# A helical minibinder against an SIS domain protein

Our starting design is an 86-residue minibinder, two helices joined by an acidic loop, lying against an SIS domain-containing protein from an Acetobacteraceae bacterium. Every structure and every change in binding we discuss is computed rather than measured.

The target: MPDTILNAFERSLYLEKEAIQKLCLLCSKDQLFRQSILDLVIHLNNIPNHIVFSGVGKSGYVARLIQSGFSSVGIPSFFLHPTEAAHGELGTLKKDNFLLLLSKSGNTAELQTMIEYAKSRSIRTGIITTTKKSPLAQMSDIVIEMPISTESGLFGMSPTTSSLLFLALGNALATSIAELKKVKKENFLESHPAGAIGKISL

The starting binder: GPKGKIKAVEMMIEMVKMMIEAMEKIDEALIKKRRKIRADDDDDEDGRKRLIKLIQAQIEVQEIILELKAALEALKELKRKLKKRQ

This is the structural model for those sequences.
């Protein structure tokens, strides 16, 4: 029946809309979440080298798409696949990088080697995940926790809906960092243009 | 004279480097404390409030580090300019 097909299609879109609205509510009402986002944005803005994204499966596709979004607004980044990392590409990670993991469960075994390497080299790490209690989240410096049971509790939806939410979050991070860079540049020039540089050069 | 100004700038560079190192140690200590709270204090209001305060302190430390790094680069450029005038 065409009506049965269209009703299923429309219901799917409605659930996606409701999921995004619930994420917006979390961002507006949860003070820990808000401060965690600000913390991540500032850390990512302050890192002098590339932001390094990683993830596997669906989280890997989402992480690569987020990484592409960062590049499109001029934020240096690249994606490091866990398999390539295991075969020597870990050497591309330096202390002045930031390793940002995407792992819904926080228990993705393929990412374990990457986070252990980063920790041993004092490389700043972050994770976007559904639980701060997971092994990867416990090892990470900065944790962005989307609620546990996101598919069944907060949103009640398919794995692809959770992928949409992580992508929306990542796109918002890119926009926020770009805005922070603009604001910081303007404030620095207003408060420091003649101060430290001008007085010292005499 | 010019050699005196270069020496003064070099001293400022070393002082700013030491300040950056001190702030980076504070930054790491805050990260470690936050990890401990995440592991031990789960979902209670007092633990969440403590974590929020540590995150806010982290943000302030990160802002100071950024400003110090900008000052360091400005001092390095000034030193380079003073050496060219010699």
């Amino acid at each position: 029946m065409p009506d049965t097909i269209l009703n299923a299609f429309e219901r799917s879109l409605y659930l996606e809309k409701e999921a995004i609205q619930k994420l917006c509510l979390l961002c507006s009402k949860d003070q820990l979440f808000r401060q965690s986002i600000l913390d991540l944005v500032i850390h990512l803005n302050n890192i002098p080298n590339h932001i390094v994204f990683s993830g596997v499966g669906k989280s890997g596709y989402v992480a690569r798409l987020i990484q592409s979004g960062f590049s499109s607004v001029g934020i240096p980044s690249f994606f490091l696949h866990p398999t390539e990392a295991a075969h020597g590409e870990l050497g591309t990670l330096k202390k002045d990088n930031f390793l940002l993991l995407l792992s819904k469960s926080g228990n993705t075994a393929e990412l374990q080697t990457m986070i252990e390497y980063a920790k041993s080299r004092s490389i700043r790490t972050g994770i976007i995940t559904t639980t701060k209690k997971s092994p990867l989240a416990q090892m990470s410096d900065i944790v962005i926790e989307m609620p546990i049971s996101t598919e069944s509790g907060l949103f009640g939806m398919s794995p692809t809906t959770s992928s949409l939410l992580f992508l929306a979050l990542g796109n918002a991070l890119a926009t926020s960092i770009a805005e922070l860079k603009k604001v910081k540049k303007e404030n620095f020039l207003e408060s420091h243009p003649a101060g430290a540089i001008g007085k010292i050069s005499l | 004279g010019p050699k005196g100004k270069i020496k003064a700038v070099e001293m400022m560079i070393e002082m700013v480097k030491m300040m950056i190192e001190a702030m980076e140690k504070i930054d790491e200590a805050l990260i470690k404390k936050r990890r401990k709270i995440r592991a031990d204090d789960d979902d209670d209001e007092d633990g969440r409030k403590r974590l929020i305060k540590l995150i806010q302190a982290q943000i302030e430390v990160q802002e100071i580090i950024l400003e110090l790094k900008a000052a360091l680069e400005a001092l390095k450029e000034l030193k380079r300019k003073l050496k060219k005038r010699q």

Helix 1 is held largely by charge: binder Asp27 and Glu28 pair with target Arg124, Arg34 with target Asp39, and Arg35 with target Asp141. Helix 2 lays Leu51, Ile52, Ile55 and Ile59 along the target helix running from Gln31 to His43. Each new design modifies the best so far, which we call the template.

## The faces of the two helices

Against the template, p.Glu24Arg likely ties on predicted binding. Neither side chain holds a steady target contact here, which may be why reversing the charge matters little. The template stays.

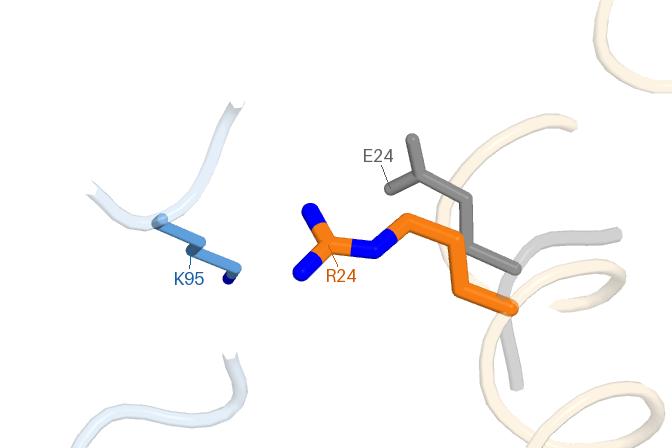
The p.Glu24Arg substitution with target Lys95, showing the old side chain in gray, the new in orange and the target in blue. Only one of the repeated predictions is pictured each time, with dashes for its possible hydrogen bonds; a bond that most other predictions lack is treated as absent in the text.

Together, p.Ile31Phe, p.Arg35Lys, p.Ala39Met and p.Leu51His greatly weaken predicted binding. No reliable pose emerges, so we can only reason from the template. There, binder Arg35 pairs with target Asp141 and Leu51 rests on target Leu32; lysine and the more polar histidine may be poor replacements.

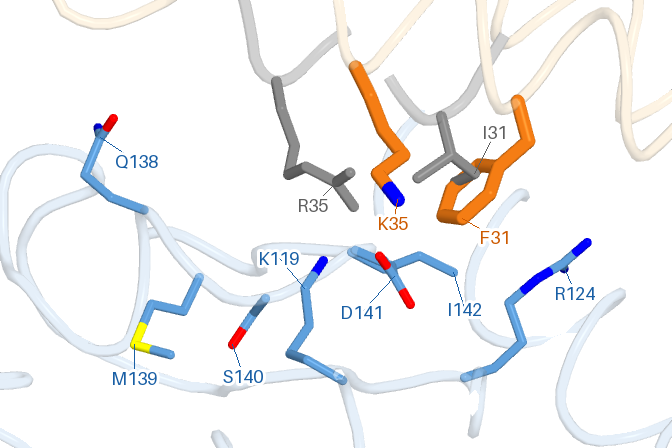
The p.Arg35Lys and p.Ile31Phe substitutions with target Lys119, Arg124, Asp141 and Ile142.

With p.Arg35Glu, p.Arg48Leu, p.Ile55Thr and p.Glu63Leu, predicted association is strongly disfavored, and the pose is uncertain. The binder gives up the charges that paired with target Asp141, Asp30 and Lys184, and its new Glu35 could repel Asp141.

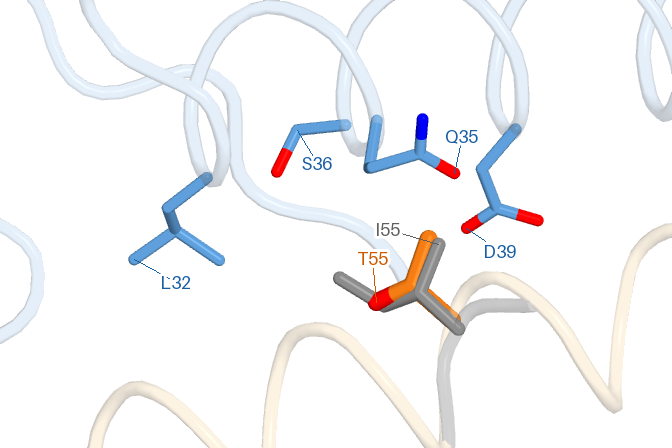
The p.Ile55Thr substitution, overlaid on the template's pose, with target Gln35 and Asp39.

The design with p.Asp27Asn, p.Asp43Glu, p.Ile55Pro and p.Leu66Ile loses heavily on predicted binding and cannot be placed with confidence. Proline is a natural suspect, since it disrupts helices and binder Ile55 sits against target Gln35 and Asp39. Asparagine also removes the charge facing target Arg124.

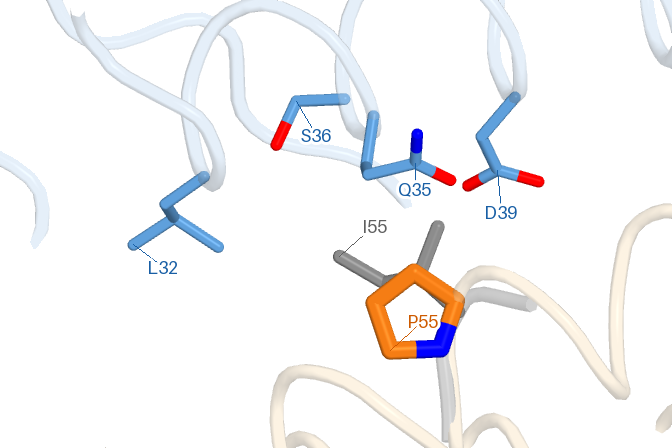
The p.Ile55Pro substitution, overlaid on the template's pose, with target Gln35 and Asp39.

Combining p.Arg35Phe, p.Arg48Leu and p.Leu78Met sharply weakens modelled binding, again without a trustworthy pose. Binder Leu78 has no steady target contact, so losing the arginines that pair with target Asp141 and Asp30 seems the likelier cause.

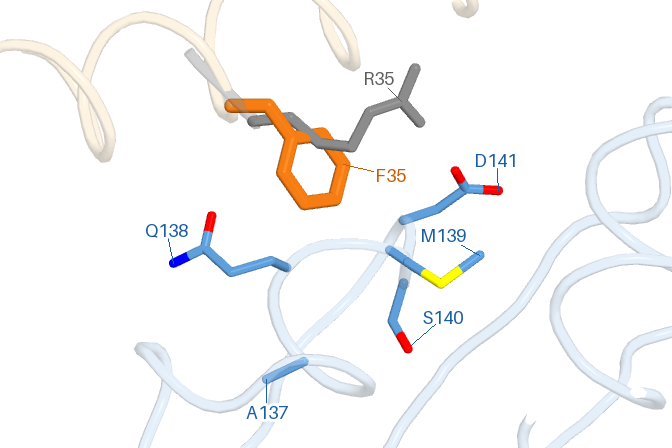
The p.Arg35Phe substitution, overlaid on the template's pose, with target Ser140 and Asp141.

## Around target Ile142 and Gln35

For the binder carrying p.Ile31Phe, p.Ile52Leu and p.Gln56Asn, predicted association is favored, and this becomes the template. Binder Phe31 keeps isoleucine's contacts with target Arg124 and Asp141, and its larger ring also reaches His43 and Ile142. Binder Leu52 extends its packing to target Gln35, while Asn56 hydrogen-bonds to that glutamine. Any of them could contribute, and evidently Phe31 can be accommodated.

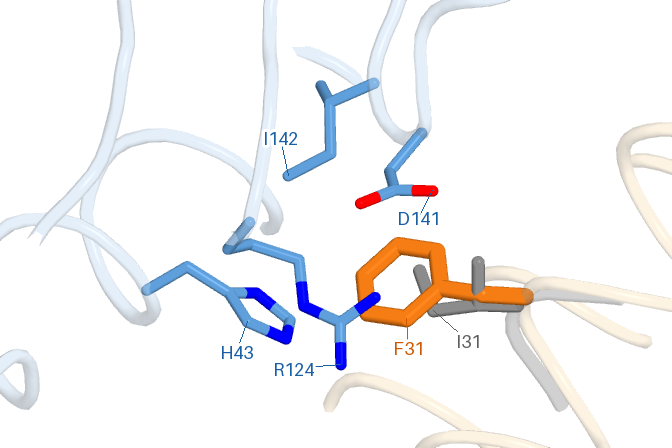
The p.Ile31Phe substitution with target His43, Arg124, Asp141 and Ile142.

Against this template, p.Phe31Tyr, p.Leu51Met, p.Ile55Tyr and p.Ala71Phe lose badly on predicted binding. With no dependable pose, crowding is only a guess: binder position 31 gains a hydroxyl, and a bulky ring replaces Ile55 against the target helix.

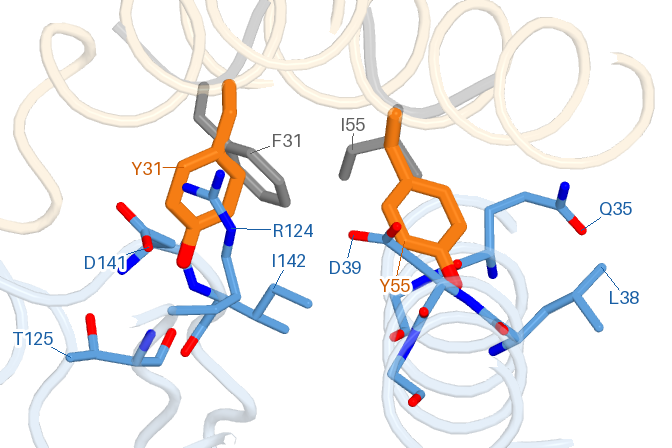
The p.Phe31Tyr and p.Ile55Tyr substitutions, overlaid on the template's pose, with target Gln35, Asp39, Arg124 and Ile142.

## Helix 2, from target Leu32 to Lys184

The substitutions p.Leu51Met, p.Ile55Thr and p.Leu66Asn greatly weaken predicted binding. Binder Met51 loses leucine's hold on target Leu32, Thr55 meets the same neighbors with less hydrophobic surface, and Asn66 hydrogen-bonds to target Asn45. The pose shifts, taking binder Phe31 off target Ile142. Poorer packing along helix 2 may be responsible.

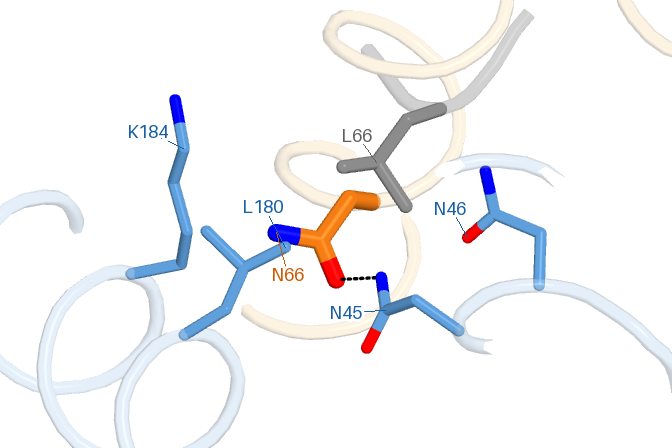
The p.Leu66Asn substitution with target Asn45, Asn46 and Lys184.

With p.Glu28Asp, p.Gln58Ser, p.Leu66Asn and p.Ala70Asp, predicted association is favored, and all four enter the template. Binder Asp28 keeps the salt bridge to target Arg124, and position 58 remains marginal. Binder Asn66 hydrogen-bonds to target Asn46, where leucine only packed, and Asp70 trades alanine's contact with target Phe188 for a salt bridge to Lys184. Polar partners seem to suit this patch, so Asn66 alone is unlikely to explain the previous loss.

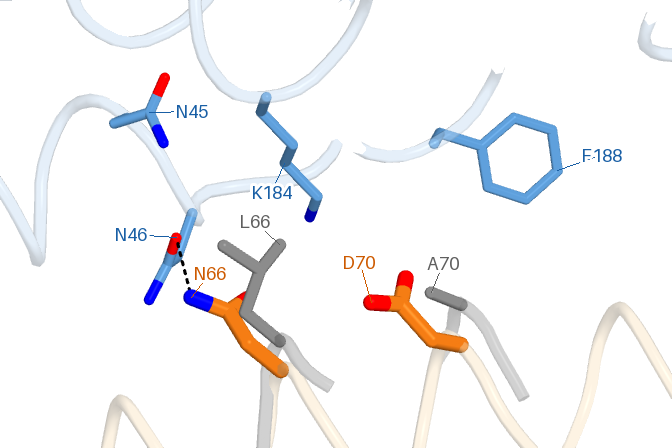
The p.Leu66Asn and p.Ala70Asp substitutions with target Asn46, Lys184 and Phe188.

## The charged side of helix 1 and the loop

The design with p.Arg35Lys, p.Asp41Glu, p.Leu51Phe and p.Lys81Gln falls far behind on predicted binding, and its placement is unresolved. Binder Asp41 and Lys81 have little or no target contact, which points toward the residues facing target Asp141 and Leu32. Lysine keeps the charge but lacks arginine's broad hydrogen-bonding group.

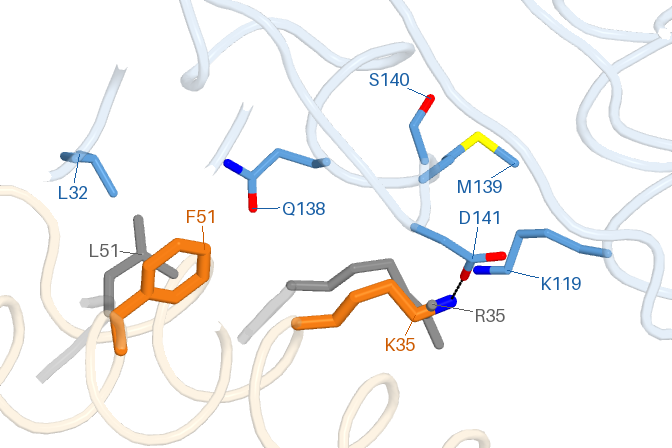
The p.Arg35Lys and p.Leu51Phe substitutions with target Leu32, Ser140 and Asp141.

Together, p.Asp28Thr, p.Arg35Asn, p.Leu52Asp and p.Asp70Gln severely weaken computed binding. The salt bridges to target Arg124, Asp141 and Lys184 give way to a glancing touch, a hydrogen bond and simple packing, respectively. Binder Asp52 also abandons leucine's packing on target Gln31 and Leu32. These losses plausibly add up.

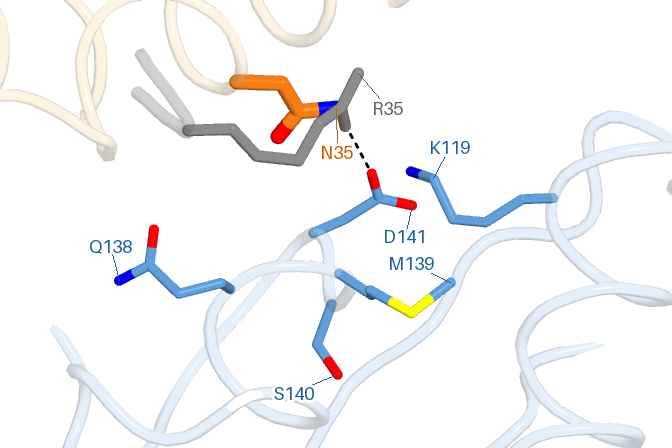
The p.Arg35Asn substitution with target Lys119, Ser140 and Asp141.

For p.Met12Ala, p.Asp27Gln, p.Arg34Lys and p.Asp43Glu, predicted association is disfavored. Binder position 12 makes no steady target contact, and Lys34 and Glu43 preserve the salt bridges to target Asp39 and Lys132. Binder Gln27 swaps a salt bridge with target Arg124 for a hydrogen bond to His43, while Arg38 loses backbone hydrogen bonds with target Lys133 and Asp141. We cannot single out a cause.

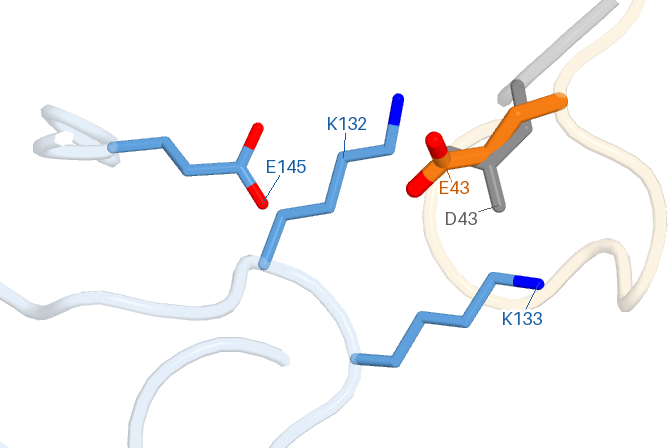
The p.Asp43Glu substitution with target Lys132, Lys133 and Glu145.

## Beside target Asn46

Against the template, p.Lys69Tyr wins on predicted binding and is carried forward. The contacts do not explain why: both side chains merely graze target Asn46 and Pro48, and binder Asp27 loses its salt bridge to target Arg124.

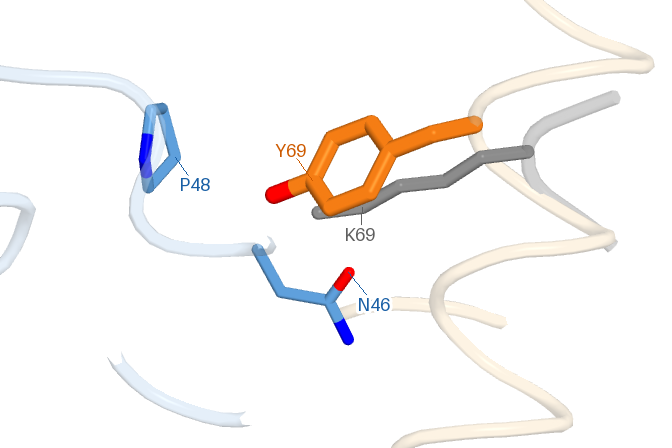
The p.Lys69Tyr substitution with target Asn46 and Pro48.

## Around target Asp39 and Asp141

On its own, p.Arg34Lys weakens predicted binding. The salt bridge to target Asp39 survives, so the contacts offer no clear reason. Perhaps arginine engages the carboxylate better, which would also fit the earlier design containing Lys34.

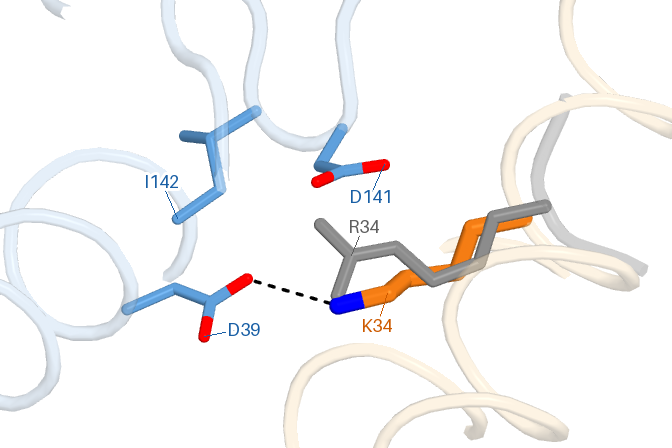
The p.Arg34Lys substitution with target Asp39, Asp141 and Ile142.

With p.Asp28Ser, p.Arg38Phe and p.Gln62Phe, predicted association is heavily disfavored. Binder Ser28 lets go of target Arg124. Binder Phe38 packs on target Lys132, Gln138 and Val143, but cannot reproduce arginine's hydrogen bonds to the backbone of Ala137, Ser140 and Asp141. Binder Phe62 likewise loses the hydrogen bonds to target His43 and Asn46. Packing seems a poor exchange for this polar network.

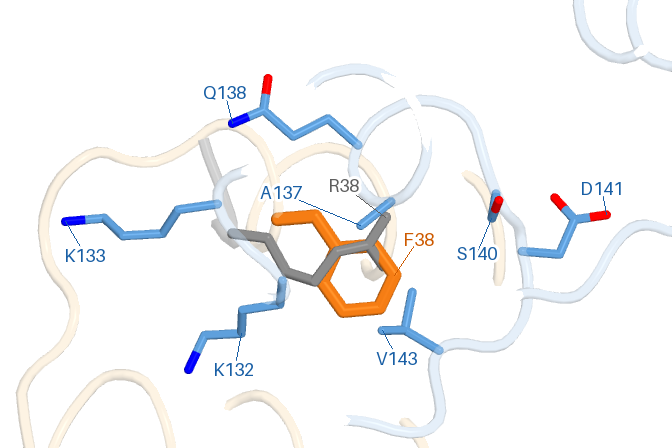
The p.Arg38Phe substitution with target Ala137, Gln138, Ser140, Asp141 and Val143.

The design with p.Asp27Ala, p.Asp28Leu and p.Arg35Ala loses by a wide margin on predicted binding and yields no credible pose. It removes the binder's polar partners for target His43, Arg124 and Asp141, probably leaving helix 1 poorly anchored.

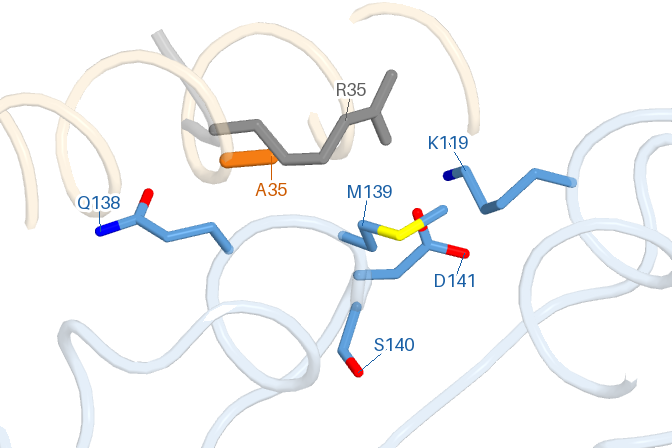
The p.Arg35Ala substitution, overlaid on the template's pose, with target Lys119, Ser140 and Asp141.

## What the target wants

The best design carries p.Glu28Asp, p.Ile31Phe, p.Ile52Leu, p.Gln56Asn, p.Gln58Ser, p.Leu66Asn, p.Lys69Tyr and p.Ala70Asp. Its interface is confidently modelled, and its predicted binding is far better than the starting design's.

Its sequence: GPKGKIKAVEMMIEMVKMMIEAMEKIDDALFKKRRKIRADDDDDEDGRKRLLKLINASIEVQEIINELYDALEALKELKRKLKKRQ

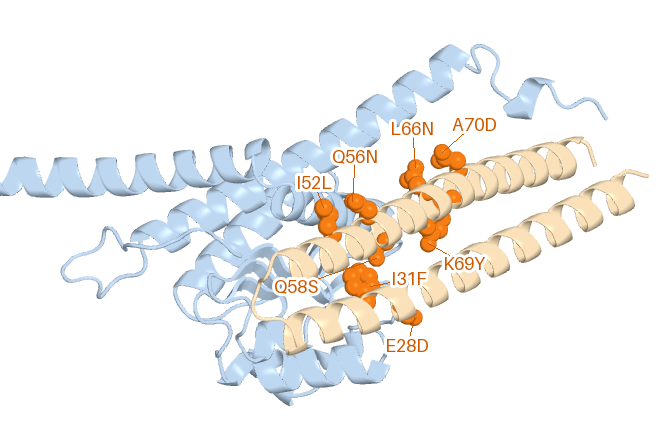
The final complex, with the target pale blue, the binder pale orange and the side chains changed from the start as orange spheres.

On binder helix 1, the predictions favor an acid at 28 for target Arg124, phenylalanine at 31 against target His43 and Ile142, and arginines at 34, 35 and 38 for target Asp39, Asp141 and the nearby backbone.

On helix 2, they favor Arg48 opposite target Asp30, then aliphatic side chains at 51, 52, 55 and 59 along the target helix, with Asn56 bonding to target Gln35. Farther along, they favor the amides Gln62 and Asn66 for target Asn46, tyrosine at 69, and Asp70 for target Lys184.

Only the preferences for Arg34 and Tyr69 rest on single substitutions; the rest are inferred from combinations. With that caution, the predictions argue against stripping charges from helix 1, replacing its interface arginines even with lysine, trading hydrogen bonds for aromatic bulk, or putting polar, aromatic or helix-breaking residues at binder positions 51 and 55.